# Review of antibody Fv edits against dynein light chain

Target, dynein light chain from Cimicoidea: MEISLNAEAPPELPPYDTKFYQERTPVVKFTDMTDRMKKEVIALTHKALAKFLEESEVAAYIKAGLDRKYAAGSWQVIIGRNVGLSCCYEIGKFIYFYIGQHGFIIYRTGAI

Starting Fv, numbered sequentially along its heavy (H:) and light (L:) chains: VH: QVQLVQSGAEVKKPGSSVKVSCKASGGDFDYFEISWVRQAPGQGLEWMGSIIPILEEINYAQKFQGRVTITADESTSTAYMELSSLRSEDTAVYYCARRESPESDHWGQGTLVTVSS VL: DIQMTQSPSSVSASVGDRVTITCRASQGINNHLNWYQQKPGKAPKLLIYAASRLRSGVPSRFSGSGSGTDFTLTISSLQPEDFATYYCQQLLTGYTFGQGTKVEIK

Backbone model:
Amino acid sequence: MEISLNAEAPPELPPYDTKFYQERTPVVKFTDMTDRMKKEVIALTHKALAKFLEESEVAAYIKAGLDRKYAAGSWQVIIGRNVGLSCCYEIGKFIYFYIGQHGFIIYRTGAI
Amino acid sequence: QVQLVQSGAEVKKPGSSVKVSCKASGGDFDYFEISWVRQAPGQGLEWMGSIIPILEEINYAQKFQGRVTITADESTSTAYMELSSLRSEDTAVYYCARRESPESDHWGQGTLVTVSS
Amino acid sequence: DIQMTQSPSSVSASVGDRVTITCRASQGINNHLNWYQQKPGKAPKLLIYAASRLRSGVPSRFSGSGSGTDFTLTISSLQPEDFATYYCQQLLTGYTFGQGTKVEIK
């Protein structure tokens, strides 16, 4: 499956500041995941955000958790507010969402 | 604003079990990790275990493996910690705690459990 | 489980003294280390996270250092309100605590 998107931050977001981030409600922009998988990805993301300050470490933690739980193919995790993306992904294995100021694009590739 | 409200104090006999509850405010209960920590009178803090409800991820400290059961009820936004085969050294204040970022954690008020004959 | 060994078990000190508390992990924990202050009858209060980051509202006389296995909490000039028990906690896997260090008035 192919997708091209321009992942722009919602307008009028406050300045990016992980120190004072309190918003926990995810805003899903696009997904073809099942409801269960979507919830699990979001929970893993919350755990990563509770554990790490650096976005690269957050991304690595999410990827490691997904690779362990869904051990086919390779998961990709992108964190950012203004991202242009064109990629191929496994059907049913793509999500794009925000938790507050953090934009997440997470999908699986490989094995198929 | 997250608040963790725990059940009231309990007095138990040796050999029995206790189940402490921890109710979270808010609609996102099952996404976050809830830990259980205890402190015997005059003693240090002991981490007992944790649960992330939606991931069905439960972890127990080795010391409590086999005696502790941690569960969650999504419909009531409540986590539970059950400790079995109680002994006098299990007399302690039991806390639940939730972390949302490296800087931000929330602690319940604590529940005193007294184990005496 | 990762064991946390905290020392000393107690410190007798005067207002204005520099106090140093150490914590050693049984294996590498990177910077996944918190420091807490606890006063009698209260839940622990987070002071330092990620080994060296000061929580908002915590006085600058508190500082944390270290990575890997060896960590230090320093109070540069002890104040009357700092007499309490201090705990380290590792957050890499499980969330085990050190035994605590009681800071008492001399």

All structures and effects described here were predicted by a model, and none was tested in an experiment.

## Candidate 1: L:p.Leu92Ala

L:p.Leu92Ala, in CDR-L3, was level with the starting design by the score and was not kept. Both residues hydrogen-bonded to target Lys51 through their own backbone, which suggests that the leucine side chain added little.

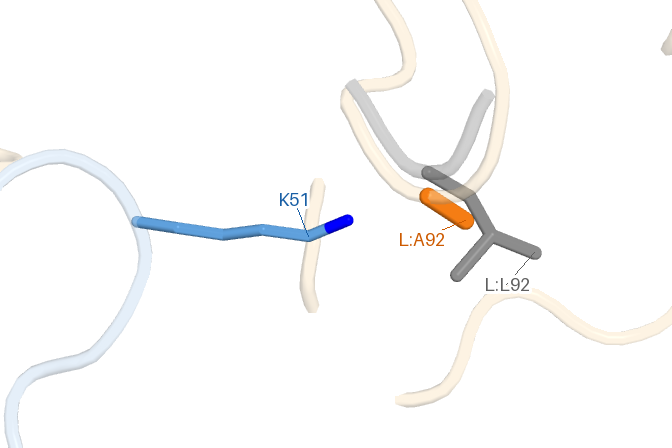
L:p.Leu92Ala beside target Lys51, with the old side chain in gray, the new one in orange and the target in blue. Only one of the repeated predictions is pictured each time, with dashes for its possible hydrogen bonds; the text follows the consensus of the predictions, so the two can differ.

## Candidate 2: H:p.Ser101Leu

The calculation was indifferent to H:p.Ser101Leu in CDR-H3, so serine stayed. Serine only grazed target Leu49 and Ala50, and leucine added just a glancing contact with target Arg24. A new hydrogen bond from H:Arg99 to the backbone of target Ala50 brought no net benefit.

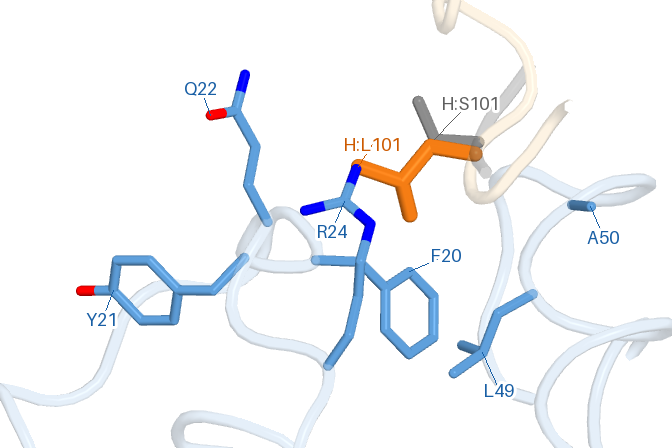
H:p.Ser101Leu with target Arg24, Leu49 and Ala50.

## Candidate 3: H:p.Ser104Arg and L:p.Leu91Ile

Together, H:p.Ser104Arg in CDR-H3 and L:p.Leu91Ile in CDR-L3 gave a better predicted binder, which became the running best. The long arginine rested against target Gln22, which serine had scarcely reached. L:Ile91 turned a faint contact with target Lys51 into a hydrogen bond from its own backbone.

Nearby, L:His32 gained a hydrogen bond to target Glu57, while both it and H:Pro102 stopped packing against target Lys51. Neither edit was tried alone, so the credit belonged to the pair.

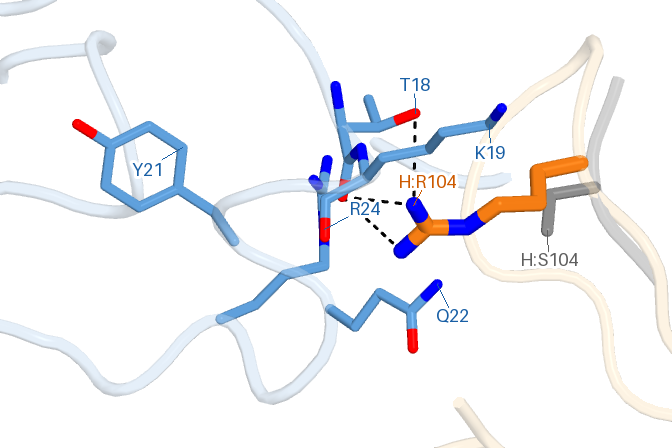
H:p.Ser104Arg with target Tyr21, Gln22 and Arg24.

## Candidate 4: H:p.Pro102Arg

H:p.Pro102Arg, in CDR-H3, was disfavored by the calculation and dropped. Proline lay against target Ala50, Phe52 and Leu53, where a helix gives way to a loop. Arginine traded target Phe52 for Lys51, also hydrogen-bonding to that lysine's backbone. L:Tyr49 left target Leu53, and L:His32 lost its bond to target Glu57. A flexible, charged side chain may have been a poor match for this largely nonpolar patch.

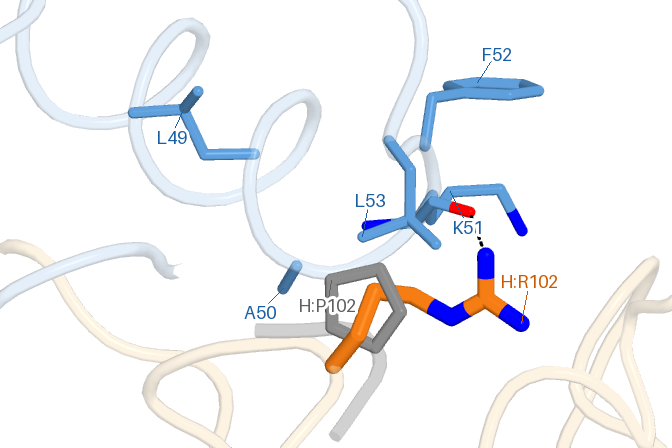
H:p.Pro102Arg against target Leu49 through Leu53.

## Candidate 5: H:p.Pro102Phe

H:p.Pro102Phe was expected neither to help nor to hurt, and was not adopted. The nonpolar ring kept all of proline's partners and added target Lys51. L:Tyr49 and L:His32 lost the same contacts as with arginine, so those losses alone did not account for that result.

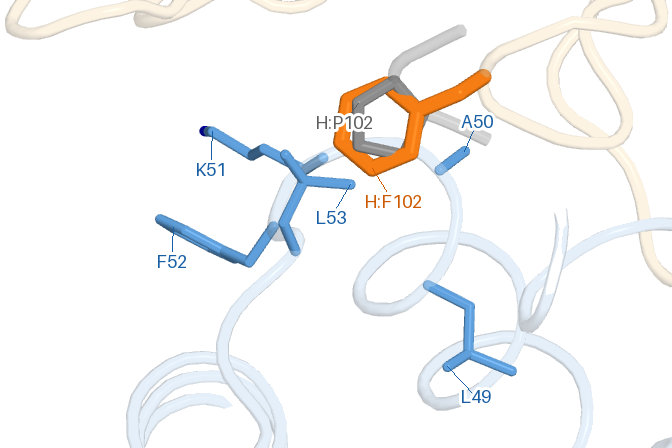
H:p.Pro102Phe against target Leu49 through Leu53.

## Candidate 6: H:p.Pro102Trp

With H:p.Pro102Trp, the design was inferior by the score, and proline remained. Tryptophan covered the same residues as phenylalanine, hydrogen-bonded to the backbone of target Phe52 and incurred the same light-chain losses. Its greater bulk may have been harder to accommodate, though the contacts gave no clear cause.

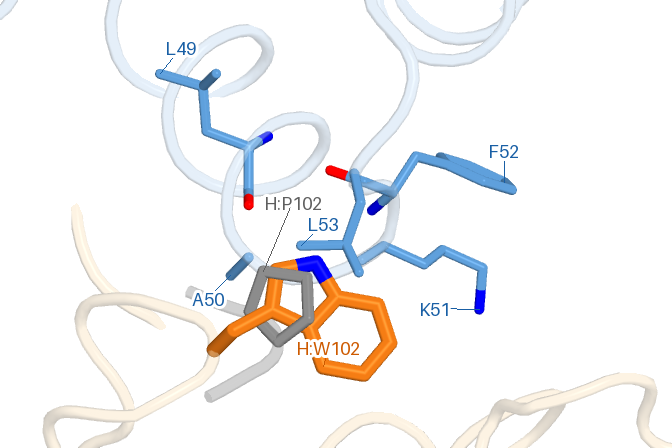
H:p.Pro102Trp against target Leu49 through Leu53.

## Candidate 7: H:p.Leu55Gln

H:p.Leu55Gln, in CDR-H2, made a far poorer predicted binder and was discarded. Leucine sat on a target helix, across Glu40, Ala43 and Leu44. Glutamine hydrogen-bonded to the backbone of target Glu40 but lost Leu44, and neighboring H:Ile54 came off target Ala43. The polar bond apparently could not replace the hydrophobic packing.

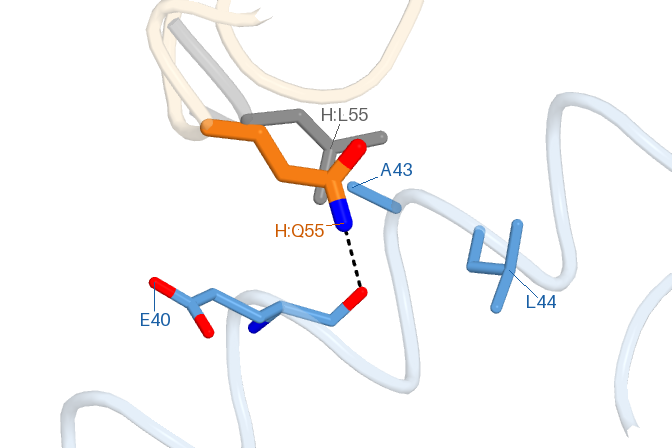
H:p.Leu55Gln with target Glu40, Ala43 and Leu44.

## Candidate 8: H:p.Glu56Arg

The calculation favored H:p.Glu56Arg, a charge reversal in CDR-H2, and it joined the running best. Glutamate had formed a salt bridge with target Arg36, whereas arginine placed a second positive charge beside it. Exposed salt bridges often contribute little because water competes for both partners, but the contacts did not explain a gain.

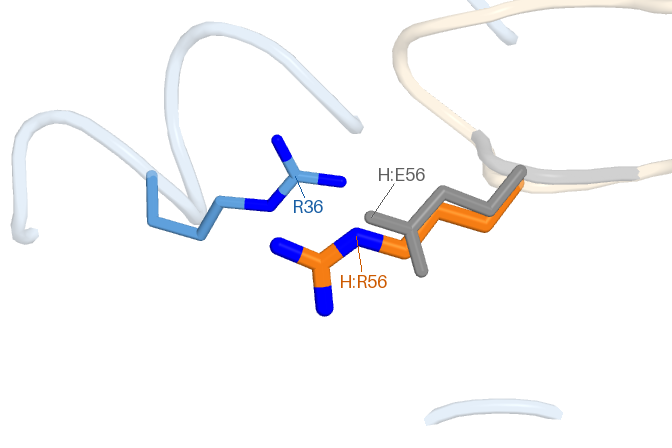
H:p.Glu56Arg beside target Arg36.

## Candidate 9: H:p.Asp30Gly

H:p.Asp30Gly, in CDR-H1, was superior by the score and was carried forward. Neither residue made a lasting contact with the target, so the effect was presumably indirect. Glycine removes a negative charge and allows more backbone conformations, which might have helped the adjacent H:Tyr31 and H:Phe32 settle.

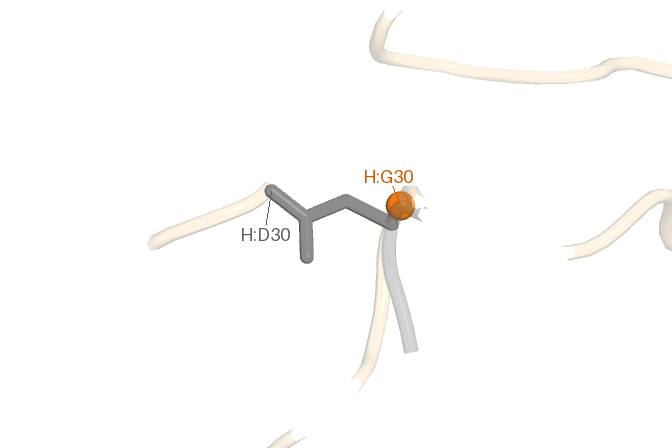
H:p.Asp30Gly, with no target residue near enough to draw.

## Candidate 10: L:p.Tyr49Trp

The framework edit L:p.Tyr49Trp was expected to hurt and was left out. Either ring leaned on target Leu53, so the larger one found no new partner. Meanwhile H:Pro102 lost its packing against target Lys51, which the running best had by then regained. Tryptophan may have crowded CDR-H3.

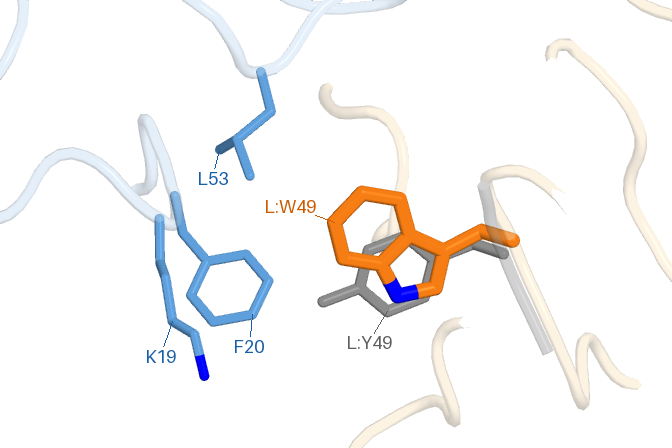
L:p.Tyr49Trp with target Lys19, Phe20 and Leu53.

## Candidate 11: H:p.Tyr31Asn and H:p.Ile52Val

Combining H:p.Tyr31Asn in CDR-H1 with H:p.Ile52Val in CDR-H2 produced a poorer predicted binder, and neither edit was kept. Tyrosine had spanned target Lys39, Ile42, Ala43 and His46, while asparagine reached only the last. Valine preserved the contact with target Lys47, which also gained a salt bridge from H:Glu33. The lost aromatic surface was a plausible cause, but the two edits were not separated.

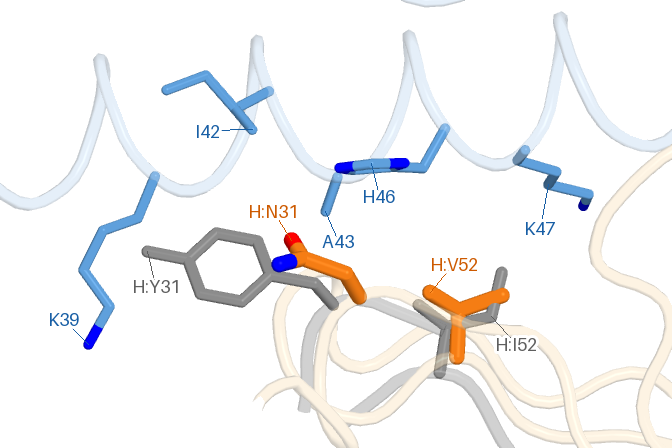
H:p.Tyr31Asn and H:p.Ile52Val with target Lys39, Ile42, Ala43, His46 and Lys47.

## Candidate 12: H:p.Phe32Gln

H:p.Phe32Gln, in CDR-H1, was strongly disfavored by the calculation and rejected. Phenylalanine touched target Arg24 and His46; glutamine held only the histidine, and the Fv shifted on the target. Contacts appeared at target Thr25 and Pro26, but H:Ile54 left target Glu40 and Ala43, and H:Leu55 left target Leu44. The ring therefore seemed to help seat the heavy chain.

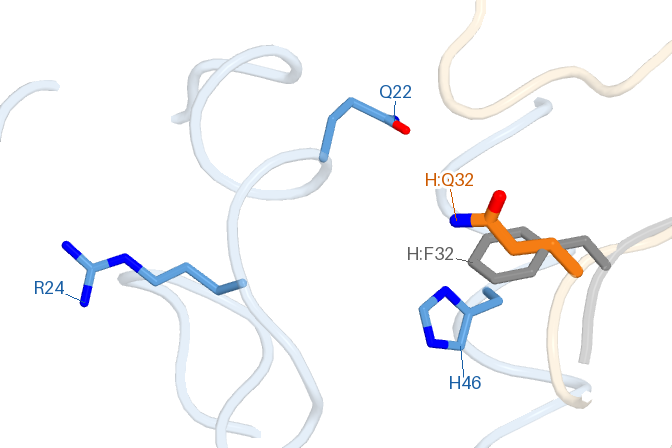
H:p.Phe32Gln with target Gln22, Arg24 and His46.

## Candidate 13: H:p.Tyr31Lys

By the score, H:p.Tyr31Lys was far inferior, so tyrosine stayed. Lysine retained target Ala43 and His46 and hydrogen-bonded to the latter, but gave up target Lys39 and Ile42. As with asparagine, less of the helix was covered. A positive charge near target Lys39 may have added to the cost.

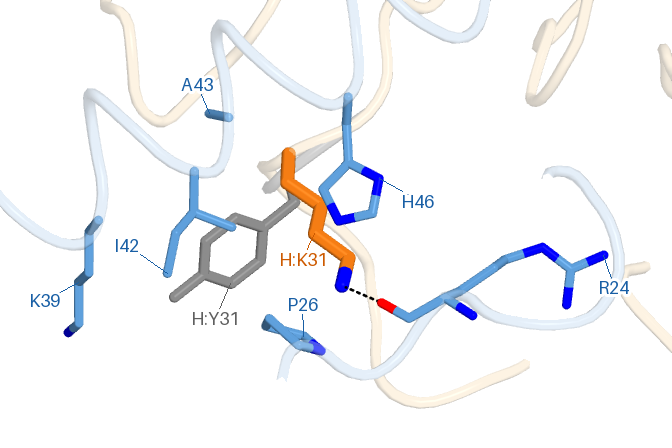
H:p.Tyr31Lys with target Lys39, Ile42, Ala43 and His46.

## Candidate 14: H:p.Leu55Val

H:p.Leu55Val was expected to hurt badly and was set aside. The shorter side chain kept target Glu40 and Ala43 but met Lys39 in place of Leu44. H:Ile54 lost its backbone hydrogen bond to target Arg36 and its packing against target Glu40, and H:Ile52 came away from target Lys47. A salt bridge from H:Glu33 to that lysine did not compensate. Being nonpolar was evidently not enough here.

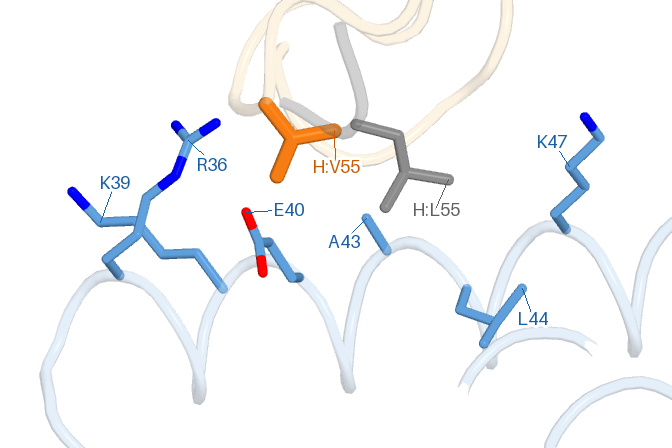
H:p.Leu55Val with target Arg36, Lys39, Glu40, Ala43, Leu44 and Lys47.

## Candidate 15: L:p.Tyr95Leu

L:p.Tyr95Leu, in CDR-L3, gave a comparable predicted binder, leaving the running best unchanged. Tyrosine merely brushed target Lys51 and leucine made no persistent contact, consistent with a position at the margin of the interface.

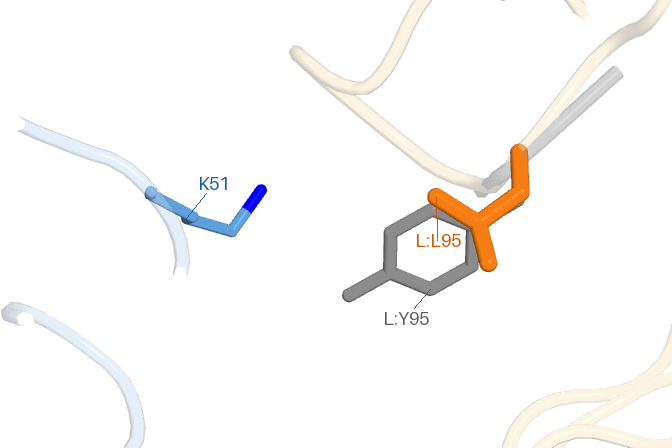
L:p.Tyr95Leu with target Lys51.

## Candidate 16: H:p.Leu55Ile

The calculation heavily disfavored H:p.Leu55Ile, and leucine was retained. Like valine, isoleucine exchanged target Leu44 for Lys39 and cost H:Ile52 and H:Ile54 the same contacts. Isoleucine matches leucine in size but branches closer to the backbone, which pointed to shape. All three replacements lost target Leu44, suggesting that leucine's reach to it mattered.

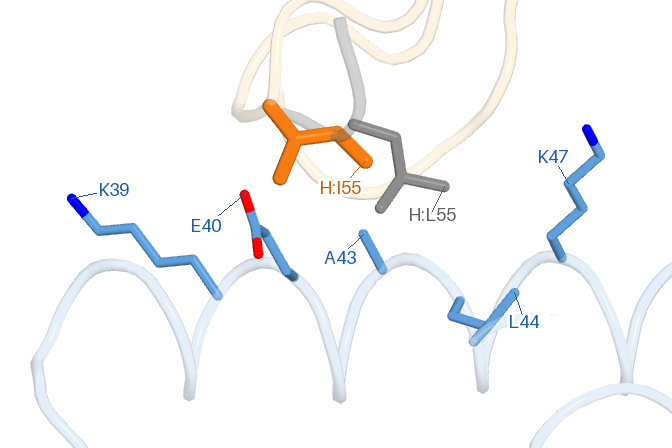
H:p.Leu55Ile with target Lys39, Glu40, Ala43, Leu44 and Lys47.

## Candidate 17: L:p.Ile91Val

L:p.Ile91Val was about even with the running best by the score and was not taken up. Its backbone hydrogen bond to target Lys51 survived the smaller side chain. H:Arg99 stopped packing against target Ala50, at no evident cost.

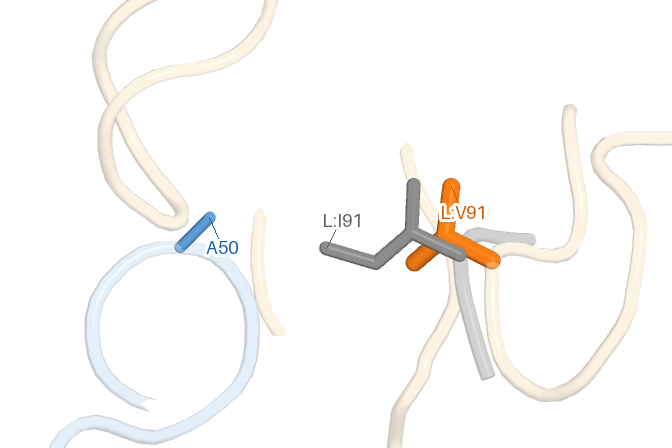
L:p.Ile91Val with target Ala50.

## The final design

The overall best was candidate 9: VH: QVQLVQSGAEVKKPGSSVKVSCKASGGDFGYFEISWVRQAPGQGLEWMGSIIPILREINYAQKFQGRVTITADESTSTAYMELSSLRSEDTAVYYCARRESPERDHWGQGTLVTVSS VL: DIQMTQSPSSVSASVGDRVTITCRASQGINNHLNWYQQKPGKAPKLLIYAASRLRSGVPSRFSGSGSGTDFTLTISSLQPEDFATYYCQQILTGYTFGQGTKVEIK

It carried H:p.Asp30Gly, H:p.Glu56Arg, H:p.Ser104Arg and L:p.Leu91Ile. It was a far better predicted binder than the starting Fv, and its interface was modelled with confidence.

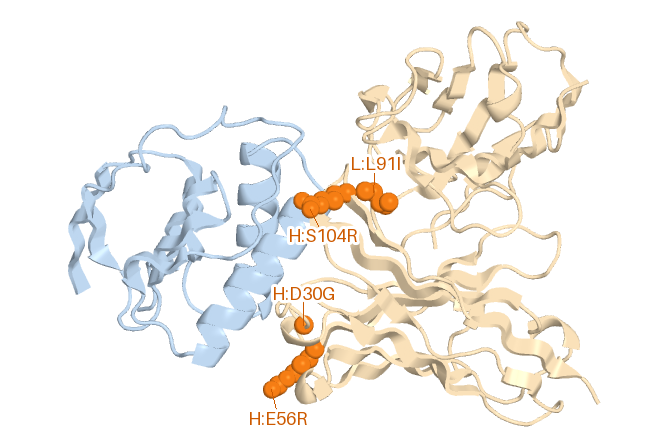
The final complex, with the target in pale blue, the binder in pale orange and the side chains that differ from the start as orange spheres.

## What this target wants from a binder

The predictions favored aromatic and well-fitted nonpolar side chains along the target helix from Lys39 to Lys47: a broad ring at H:Tyr31, another at H:Phe32, and specifically leucine at H:Leu55. H:Ile52, H:Ile54 and the salt bridge from H:Glu57 to target Lys47 completed that surface, though none was edited in isolation.

Around target Ala50 to Leu53, the calculation accepted proline or phenylalanine at H:102 and preferred tyrosine to tryptophan at L:49. L:91 and L:92 held target Lys51 through their backbones and tolerated smaller aliphatic side chains.

The predicted gains came from outside the main nonpolar contacts: H:Gly30, H:Arg56, and H:Arg104 paired with L:Ile91. The two arginines ended near target Arg36 and Arg24 respectively, so simple charge matching was a poor guide there.

The predictions argued against polar replacements at H:31, H:32 and H:55, beta-branched residues at H:55, and arginine or tryptophan at H:102. At H:31 and H:55, they favored keeping the nonpolar packing over trading it for a new hydrogen bond.